Nanobody substitutions against UPF0102 protein TBC1_11206

The target is UPF0102 protein TBC1_11206 from Bacteroidota: MAEHNDLGRAGEEIAAKHLRDHGYTIRDTNWRFGKDEIDIIAETDNCLVVVEVKTRTSNYFGEPEVFVNSAKQRFLVRATQAYIEKNNIEKEARFDIISVILNNTTKRVHHIEDAFYPVL

The first parent is this nanobody, numbered sequentially: EVQLVESGGGLVQTGGSLRLSCTASGSISKLRYMGWYRQVPGTQYELVAGINRNDFTIYEDSVKGRFTISRDNAKNTLYLQMNSLKPEDTGMYYCAGPIKRSIRASWGQGTQVTVSS

Predicted structure:
């Protein structure tokens, strides 16, 4: 019930805190474009950083495998281009994954910088 | 701008293996990300596998466990080892990496992979 909504929101909040703690500026969260959204848009002095957040309750056999399929990559190209144009961004884009393992006993964050580049 | 050249494609039977190579004109260790992509004619390009400068890898679900992306910075080459090939893997395979000051990528010319029954 509330736990499902809390988990997703908690994962994104944990990712945002991680970014702020590591010197990133958060520009937008859940930025909608068409039928999908960019989870977090952040920046450093040099980069616009587009972040996909993956939240899981278990790291059963090690770090979770993380994948951004071709459809998501096509979305991210279009959405990021639109964001850059709308906001007159002149920084290079970087695409990161933040994997969050969150359950009753564990809170673990794995930030993968430059995890992919959406060439599609 | 980095020039990319793919090789290693060919005709192979179902269950066979191929190793694709992608050689870059510049040092691949300076590229933040490189990937293998494929296209069946008349369809959209799809990601096959990607690797970042820290050797983090991403795989498309249908190739996970069968394909392995790797790179050899000393040989300036990106590899895709393809095992247990299926007819569905048939297509033109490209390597690609980012272009500075753009979200577009530099692409190779492609190498054909054909998997027969």

Every structure and outcome here is a computed prediction, not a laboratory measurement.

1. Binder Y33 in CDR1 packs against target A115, F116 and Y117, while R101 in CDR3 hydrogen-bonds to the backbone of target E92. What happens to predicted affinity with Y33F and R101F? Result: It falls. F33 keeps its partners, but F101 only grazes E92, and binder F56 and I58 lose some packing. Neither substitution can be singled out.

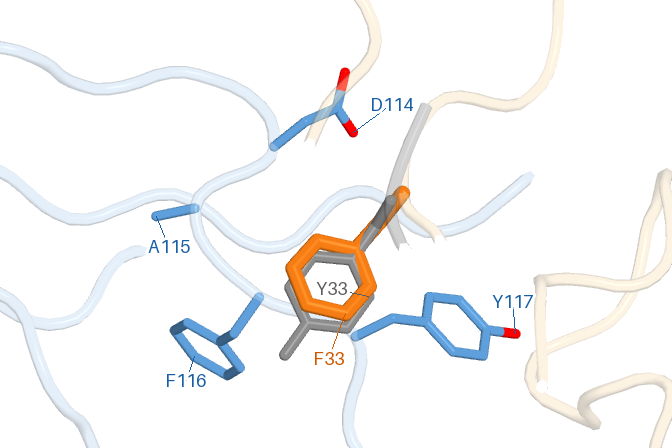
Y33F beside target A115, F116 and Y117, with the old side chain gray, the new one orange and target residues blue. Throughout, dashed lines are the polar contacts of just the one model drawn; the discussion ignores those that don't recur across predictions.

2. Binder I103 in CDR3 touches target Q81 and hydrogen-bonds through its backbone to target Y117. Would one expect I103R to bind less well than the parent? Result: No, better binding is expected, and this becomes the parent. R103 makes no lasting target contact, so the contacts leave the gain unexplained.

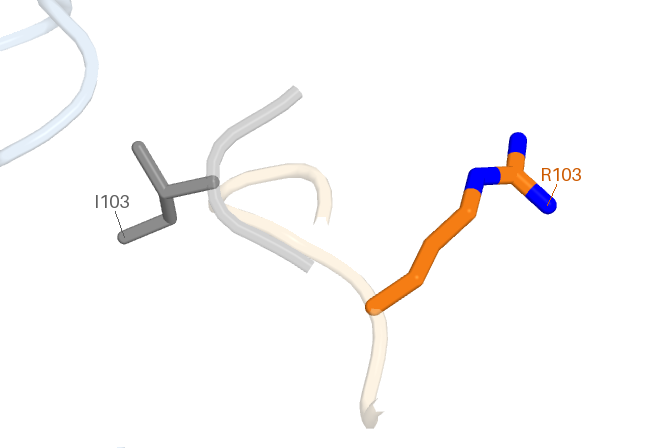
I103R, with the old binder overlaid on the new pose and no target residue near enough to draw.

3. Binder R32 in CDR1 forms a salt bridge with target D114. Should R32W be avoided? Result: Yes, predicted binding drops sharply. No reliable pose emerges, plausibly because tryptophan cannot supply the charge pairing.

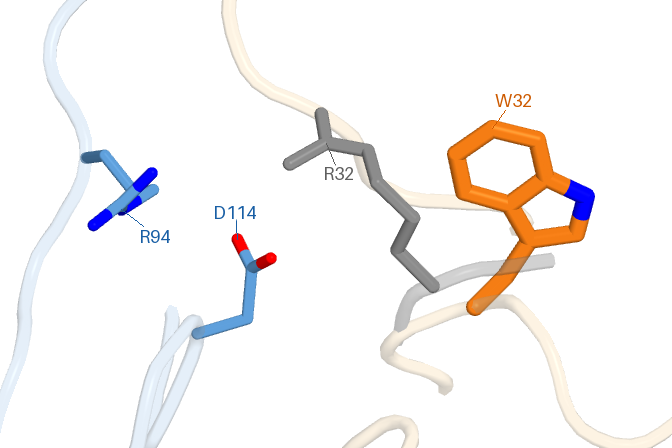
R32W overlaid on the parent's pose, near target R94 and D114.

4. Binder F56 in CDR2 rests on target H110 and I112. Is any binding benefit predicted from F56M? Result: None; it is a major liability. M56 reaches the same partners, but binder R32, N52 and I58 each lose a contact. A rigid ring may steady this region better than a flexible chain.

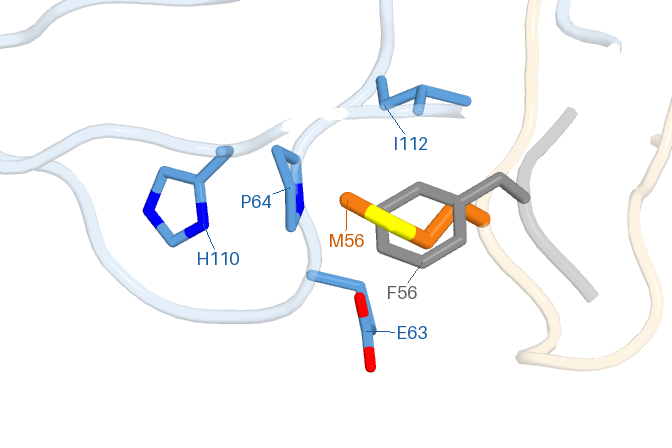
F56M beside target H110 and I112.

5. Binder I58 in CDR2 packs against target V66, F67, V68 and F116, while S102 in CDR3 grazes target E92. Would discarding the I58P, S102T mutant mean missing a better binder? Result: No, predicted binding declines. P58 only brushes target F67 and A115, T102 has no stable contact, and the pose shifts. Lost hydrophobic packing is a likely, though unisolated, cause.

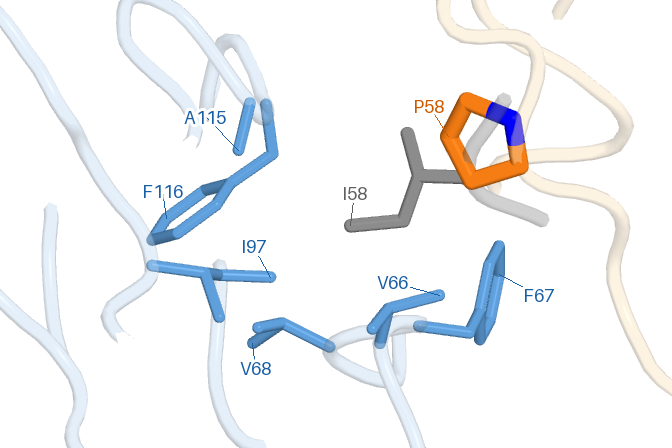
I58P among target V66, F67, V68 and F116.

6. Binder N52 in CDR2 hydrogen-bonds to the backbone of target E113 and touches D114. Is predicted binding preserved with N52Y? Result: No, it is greatly reduced. The mutant cannot be placed with confidence; tyrosine is probably too bulky so near the target backbone.

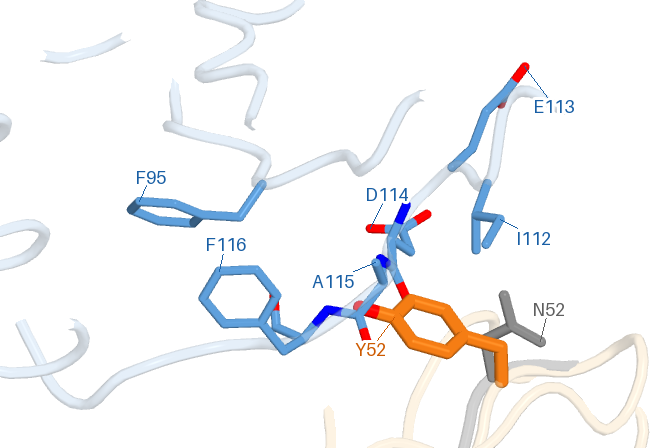
N52Y overlaid on the parent's pose, near target E113 and D114.

7. Binder R32 pairs with target D114. What does R32Y do to predicted affinity? Result: It falls steeply. Y32 hardly reaches D114. Binder R101 takes over the salt bridge but lies near the like-charged target R94. Both aromatic replacements suggest that position 32 needs its charge.

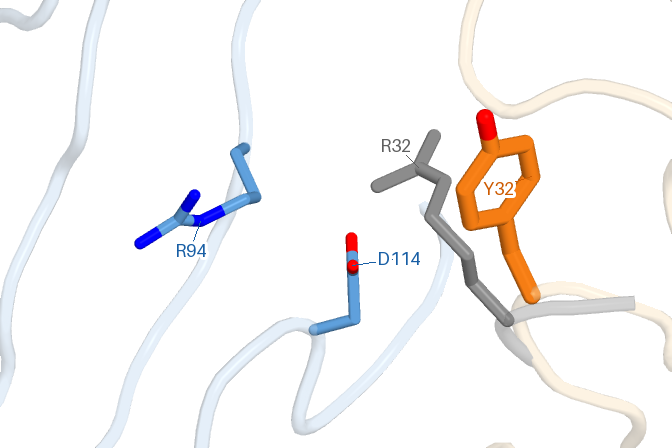
R32Y near target R94 and D114.

8. Binder Y33 covers target A115, F116 and Y117. Would one anticipate weaker predicted binding from Y33G? Result: Yes, much weaker binding is predicted. No dependable pose is found, presumably because glycine leaves this patch uncovered.

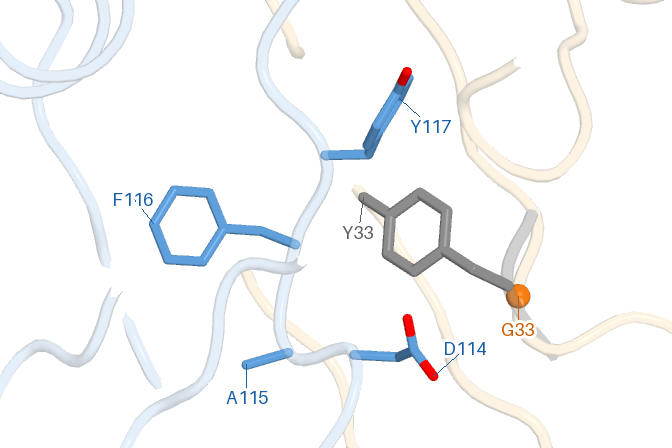
Y33G overlaid on the parent's pose, near target A115, F116 and Y117.

9. In CDR2, binder F56 touches target H110 and I112, while Y59 packs on target E65 and F67 and pairs backbones with V66 and V68. Should F56W with Y59T be avoided? Result: Yes, predicted binding drops heavily. W56 adds target E63 and P64 to its partners; T59 keeps the backbone bonds but loses E65. These modest changes do not readily explain the drop.

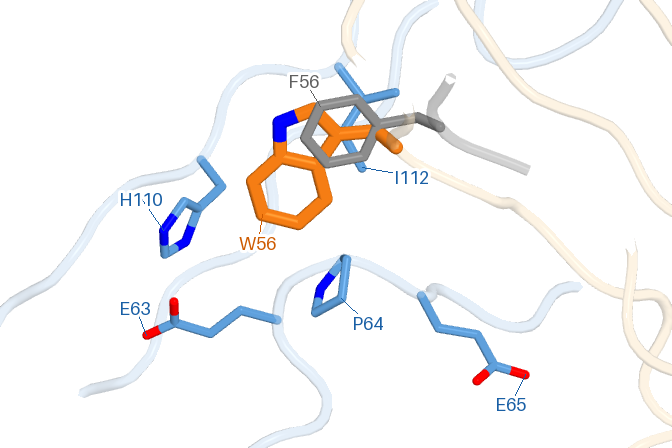
F56W near target E63, P64, H110 and I112.

10. Binder Y33 lies on target A115, F116 and Y117, and R101 now only brushes target E92. Is there any benefit from Y33F with R101Y? Result: Yes, a predicted benefit, and both pass into the new parent. F33 keeps the same packing, so the hydroxyl seems dispensable. Y101 touches target N46, and binder E60 gains target N69. The credit cannot be divided.

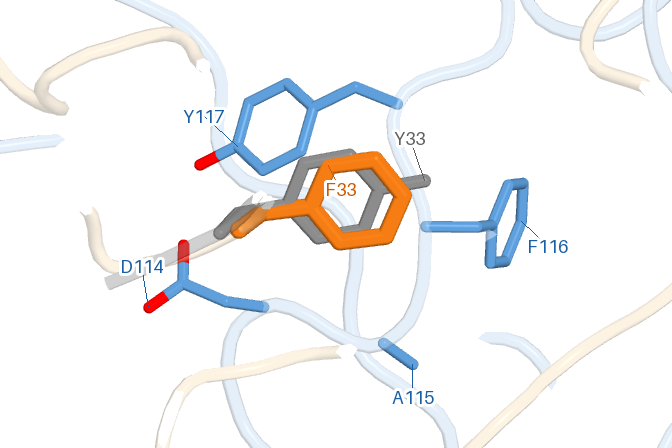
Y33F against target A115, F116 and Y117.

11. Binder F33 packs against target A115, F116 and Y117, while T57 in CDR2 skims target V66. Would dropping the F33R, T57M mutant forfeit a better binder? Result: No, predicted binding declines severely. R33 abandons that patch for target D114, M57 still only skims V66, and the pose moves. Lost aromatic packing is the likelier cause.

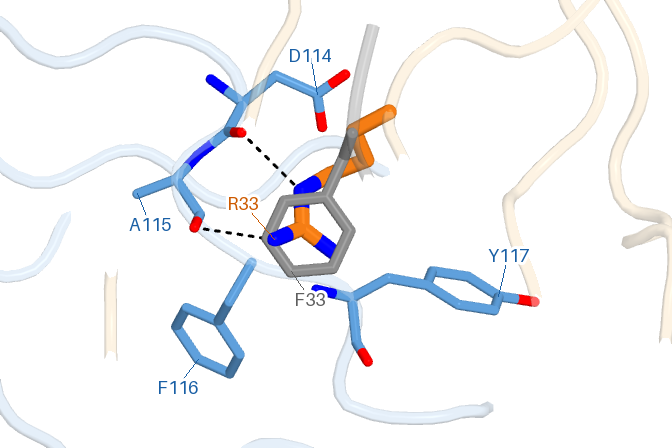
F33R near target D114, A115, F116 and Y117.

12. Binder F33 covers target A115 to Y117, while K100 in CDR3 has no steady partner. Does predicted binding survive F33R with K100R? Result: No, it is much reduced, with no trustworthy pose. Suspicion falls on F33R, shared with the previous mutant, although it is never tested alone.

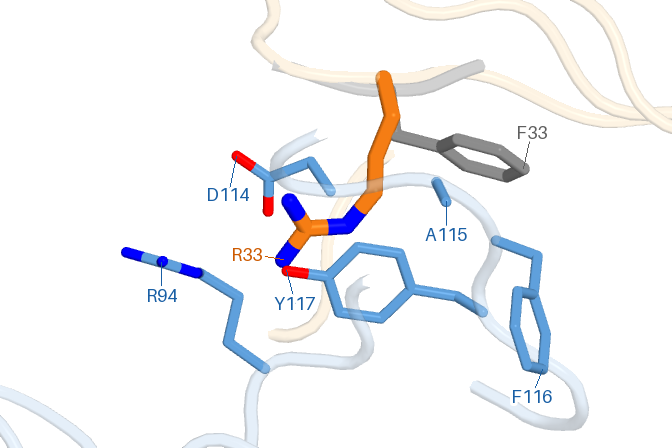
F33R overlaid on the parent's pose, near target D114 to Y117.

13. Binder I58 nestles among target V66, F67, V68 and F116. How does predicted affinity respond to I58Y? Result: It plunges, and no reliable pose remains. The site probably fits a compact hydrophobic side chain better than a long ring with a polar tip.

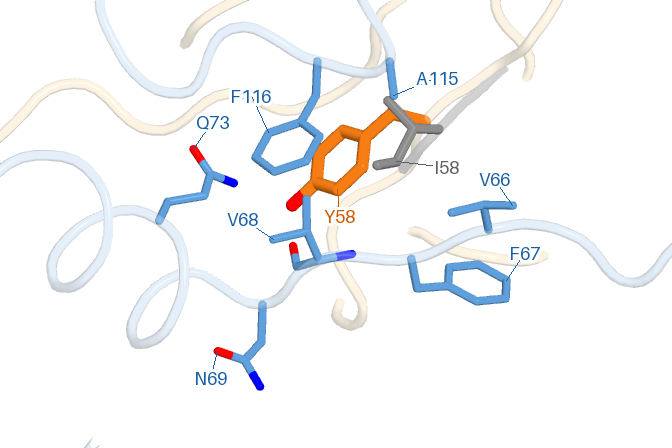
I58Y overlaid on the parent's pose, near target V66, F67, V68 and F116.

14. Binder F56 contacts target H110 and I112, and binder Y101 contacts target N46. Would one expect F56L with Y101F to bind less well than the parent? Result: Yes, far weaker binding is predicted. With no dependable pose, the contacts cannot show which substitution is responsible.

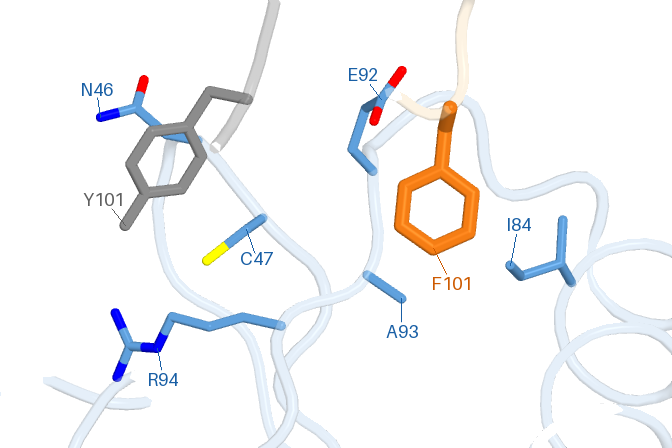
Y101F overlaid on the parent's pose, near target N46, I84 and E92.

15. Binder F33 sits on target A115, F116 and Y117. Is F33E one to avoid? Result: Yes, predicted binding drops drastically, and the pose becomes uncertain. Glutamate removes the ring and may also be repelled by nearby target D114.

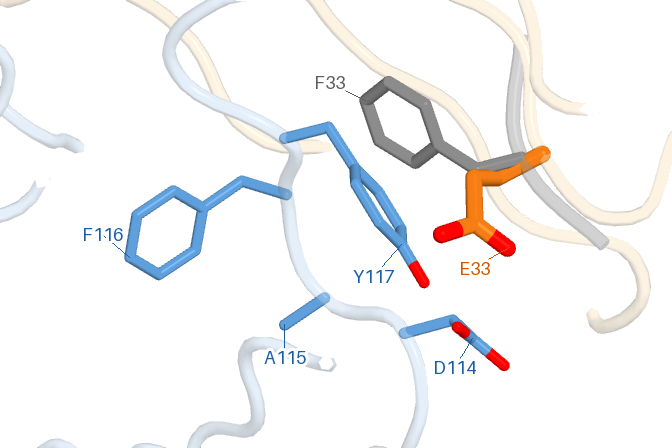
F33E overlaid on the parent's pose, near target D114 to Y117.

16. Binder R104 in CDR3 has no lasting target contact. Does R104P bring any predicted benefit? Result: None; it is a serious liability, leaving no reliable pose. No lost contact explains this, but proline may distort the loop's backbone.

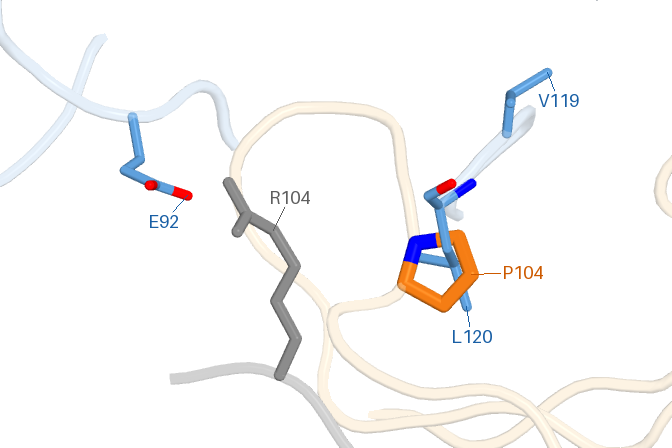
R104P overlaid on the parent's pose, near target E92, V119 and L120.

17. Binder K100 has no stable target partner. Would leaving out K100G mean missing a better binder? Result: No, it is predicted to bind about the same, so the parent stays. G100 makes no steady contact either, suggesting that this side chain contributes little.

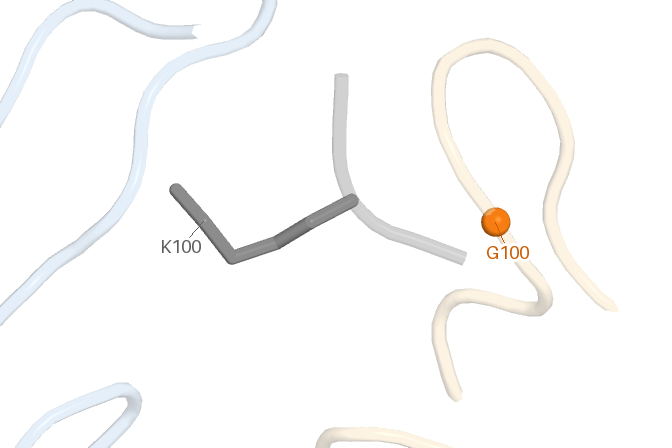
K100G, with the old binder overlaid on the new pose and no target residue near enough to draw.

18. Binder Y101 touches target N46. Is predicted binding preserved with Y101F alone? Result: Preserved and improved, making this the parent. F101 settles among target V77, T80, Q81, I84, A93 and F95, and its backbone bonds to E92. Shedding the hydroxyl probably lets the ring enter this largely hydrophobic pocket. The gain points to F56L as the liability in mutant 14. Mutant 1 differs from this design only in retaining I103, which originally touched target Q81 and may obstruct the ring.

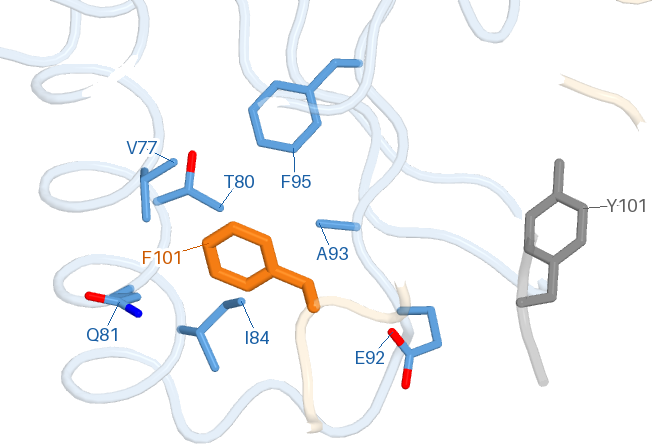
Y101F, with the old binder overlaid on the new pose, near target V77, T80, Q81, I84, A93 and F95.

19. Binder F101 occupies the pocket lined by target V77, T80, Q81, I84, A93 and F95. What happens to predicted affinity with F101W? Result: It holds steady, and the parent is kept. W101 retains the pocket, reaches target Y117 and hydrogen-bonds to the backbone of target P118. Binder P98 loses its packing on Y117, perhaps offsetting these gains.

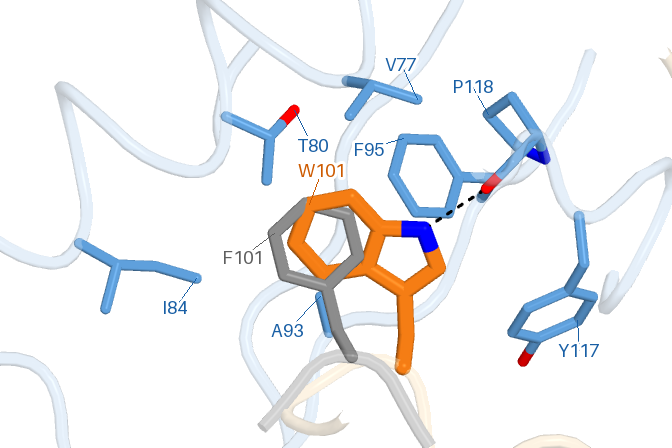
F101W among target V77, I84, F95, Y117 and P118.

The best design is mutant 18, which carries Y33F, R101F and I103R and is predicted to bind far better than the starting nanobody: EVQLVESGGGLVQTGGSLRLSCTASGSISKLRFMGWYRQVPGTQYELVAGINRNDFTIYEDSVKGRFTISRDNAKNTLYLQMNSLKPEDTGMYYCAGPIKFSRRASWGQGTQVTVSS

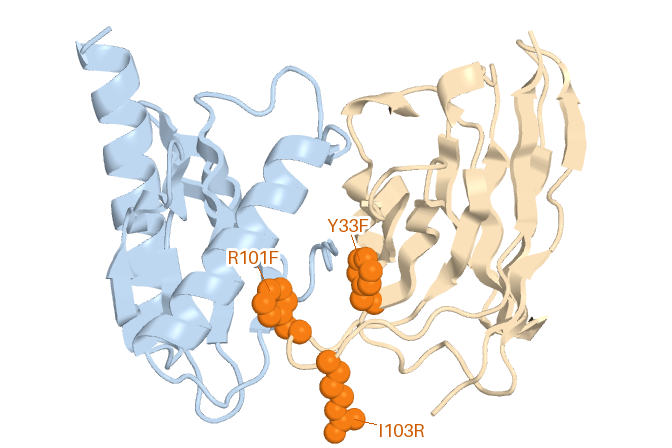
The final complex, with the target pale blue, the binder pale orange and side chains that differ from the start as orange spheres.

The predictions favor a binder with an aromatic ring at position 33 over target A115 to Y117, arginine at 32 facing target D114, and a small hydrogen-bonding asparagine at 52 beside the backbone of target E113. They favor phenylalanine at 56 on target I112 and isoleucine at 58 against target V66 to V68 and F116, with binder Y59 pairing backbones alongside. At 101, phenylalanine or tryptophan suits the pocket around target I84 and F95, provided that arginine has replaced isoleucine at 103, as far as these mutants show.

They disfavor glycine or charged residues at binder position 33, aromatics at 32, tyrosine at 52 or 58, the tested replacements for F56, and proline at 104 and probably at 58.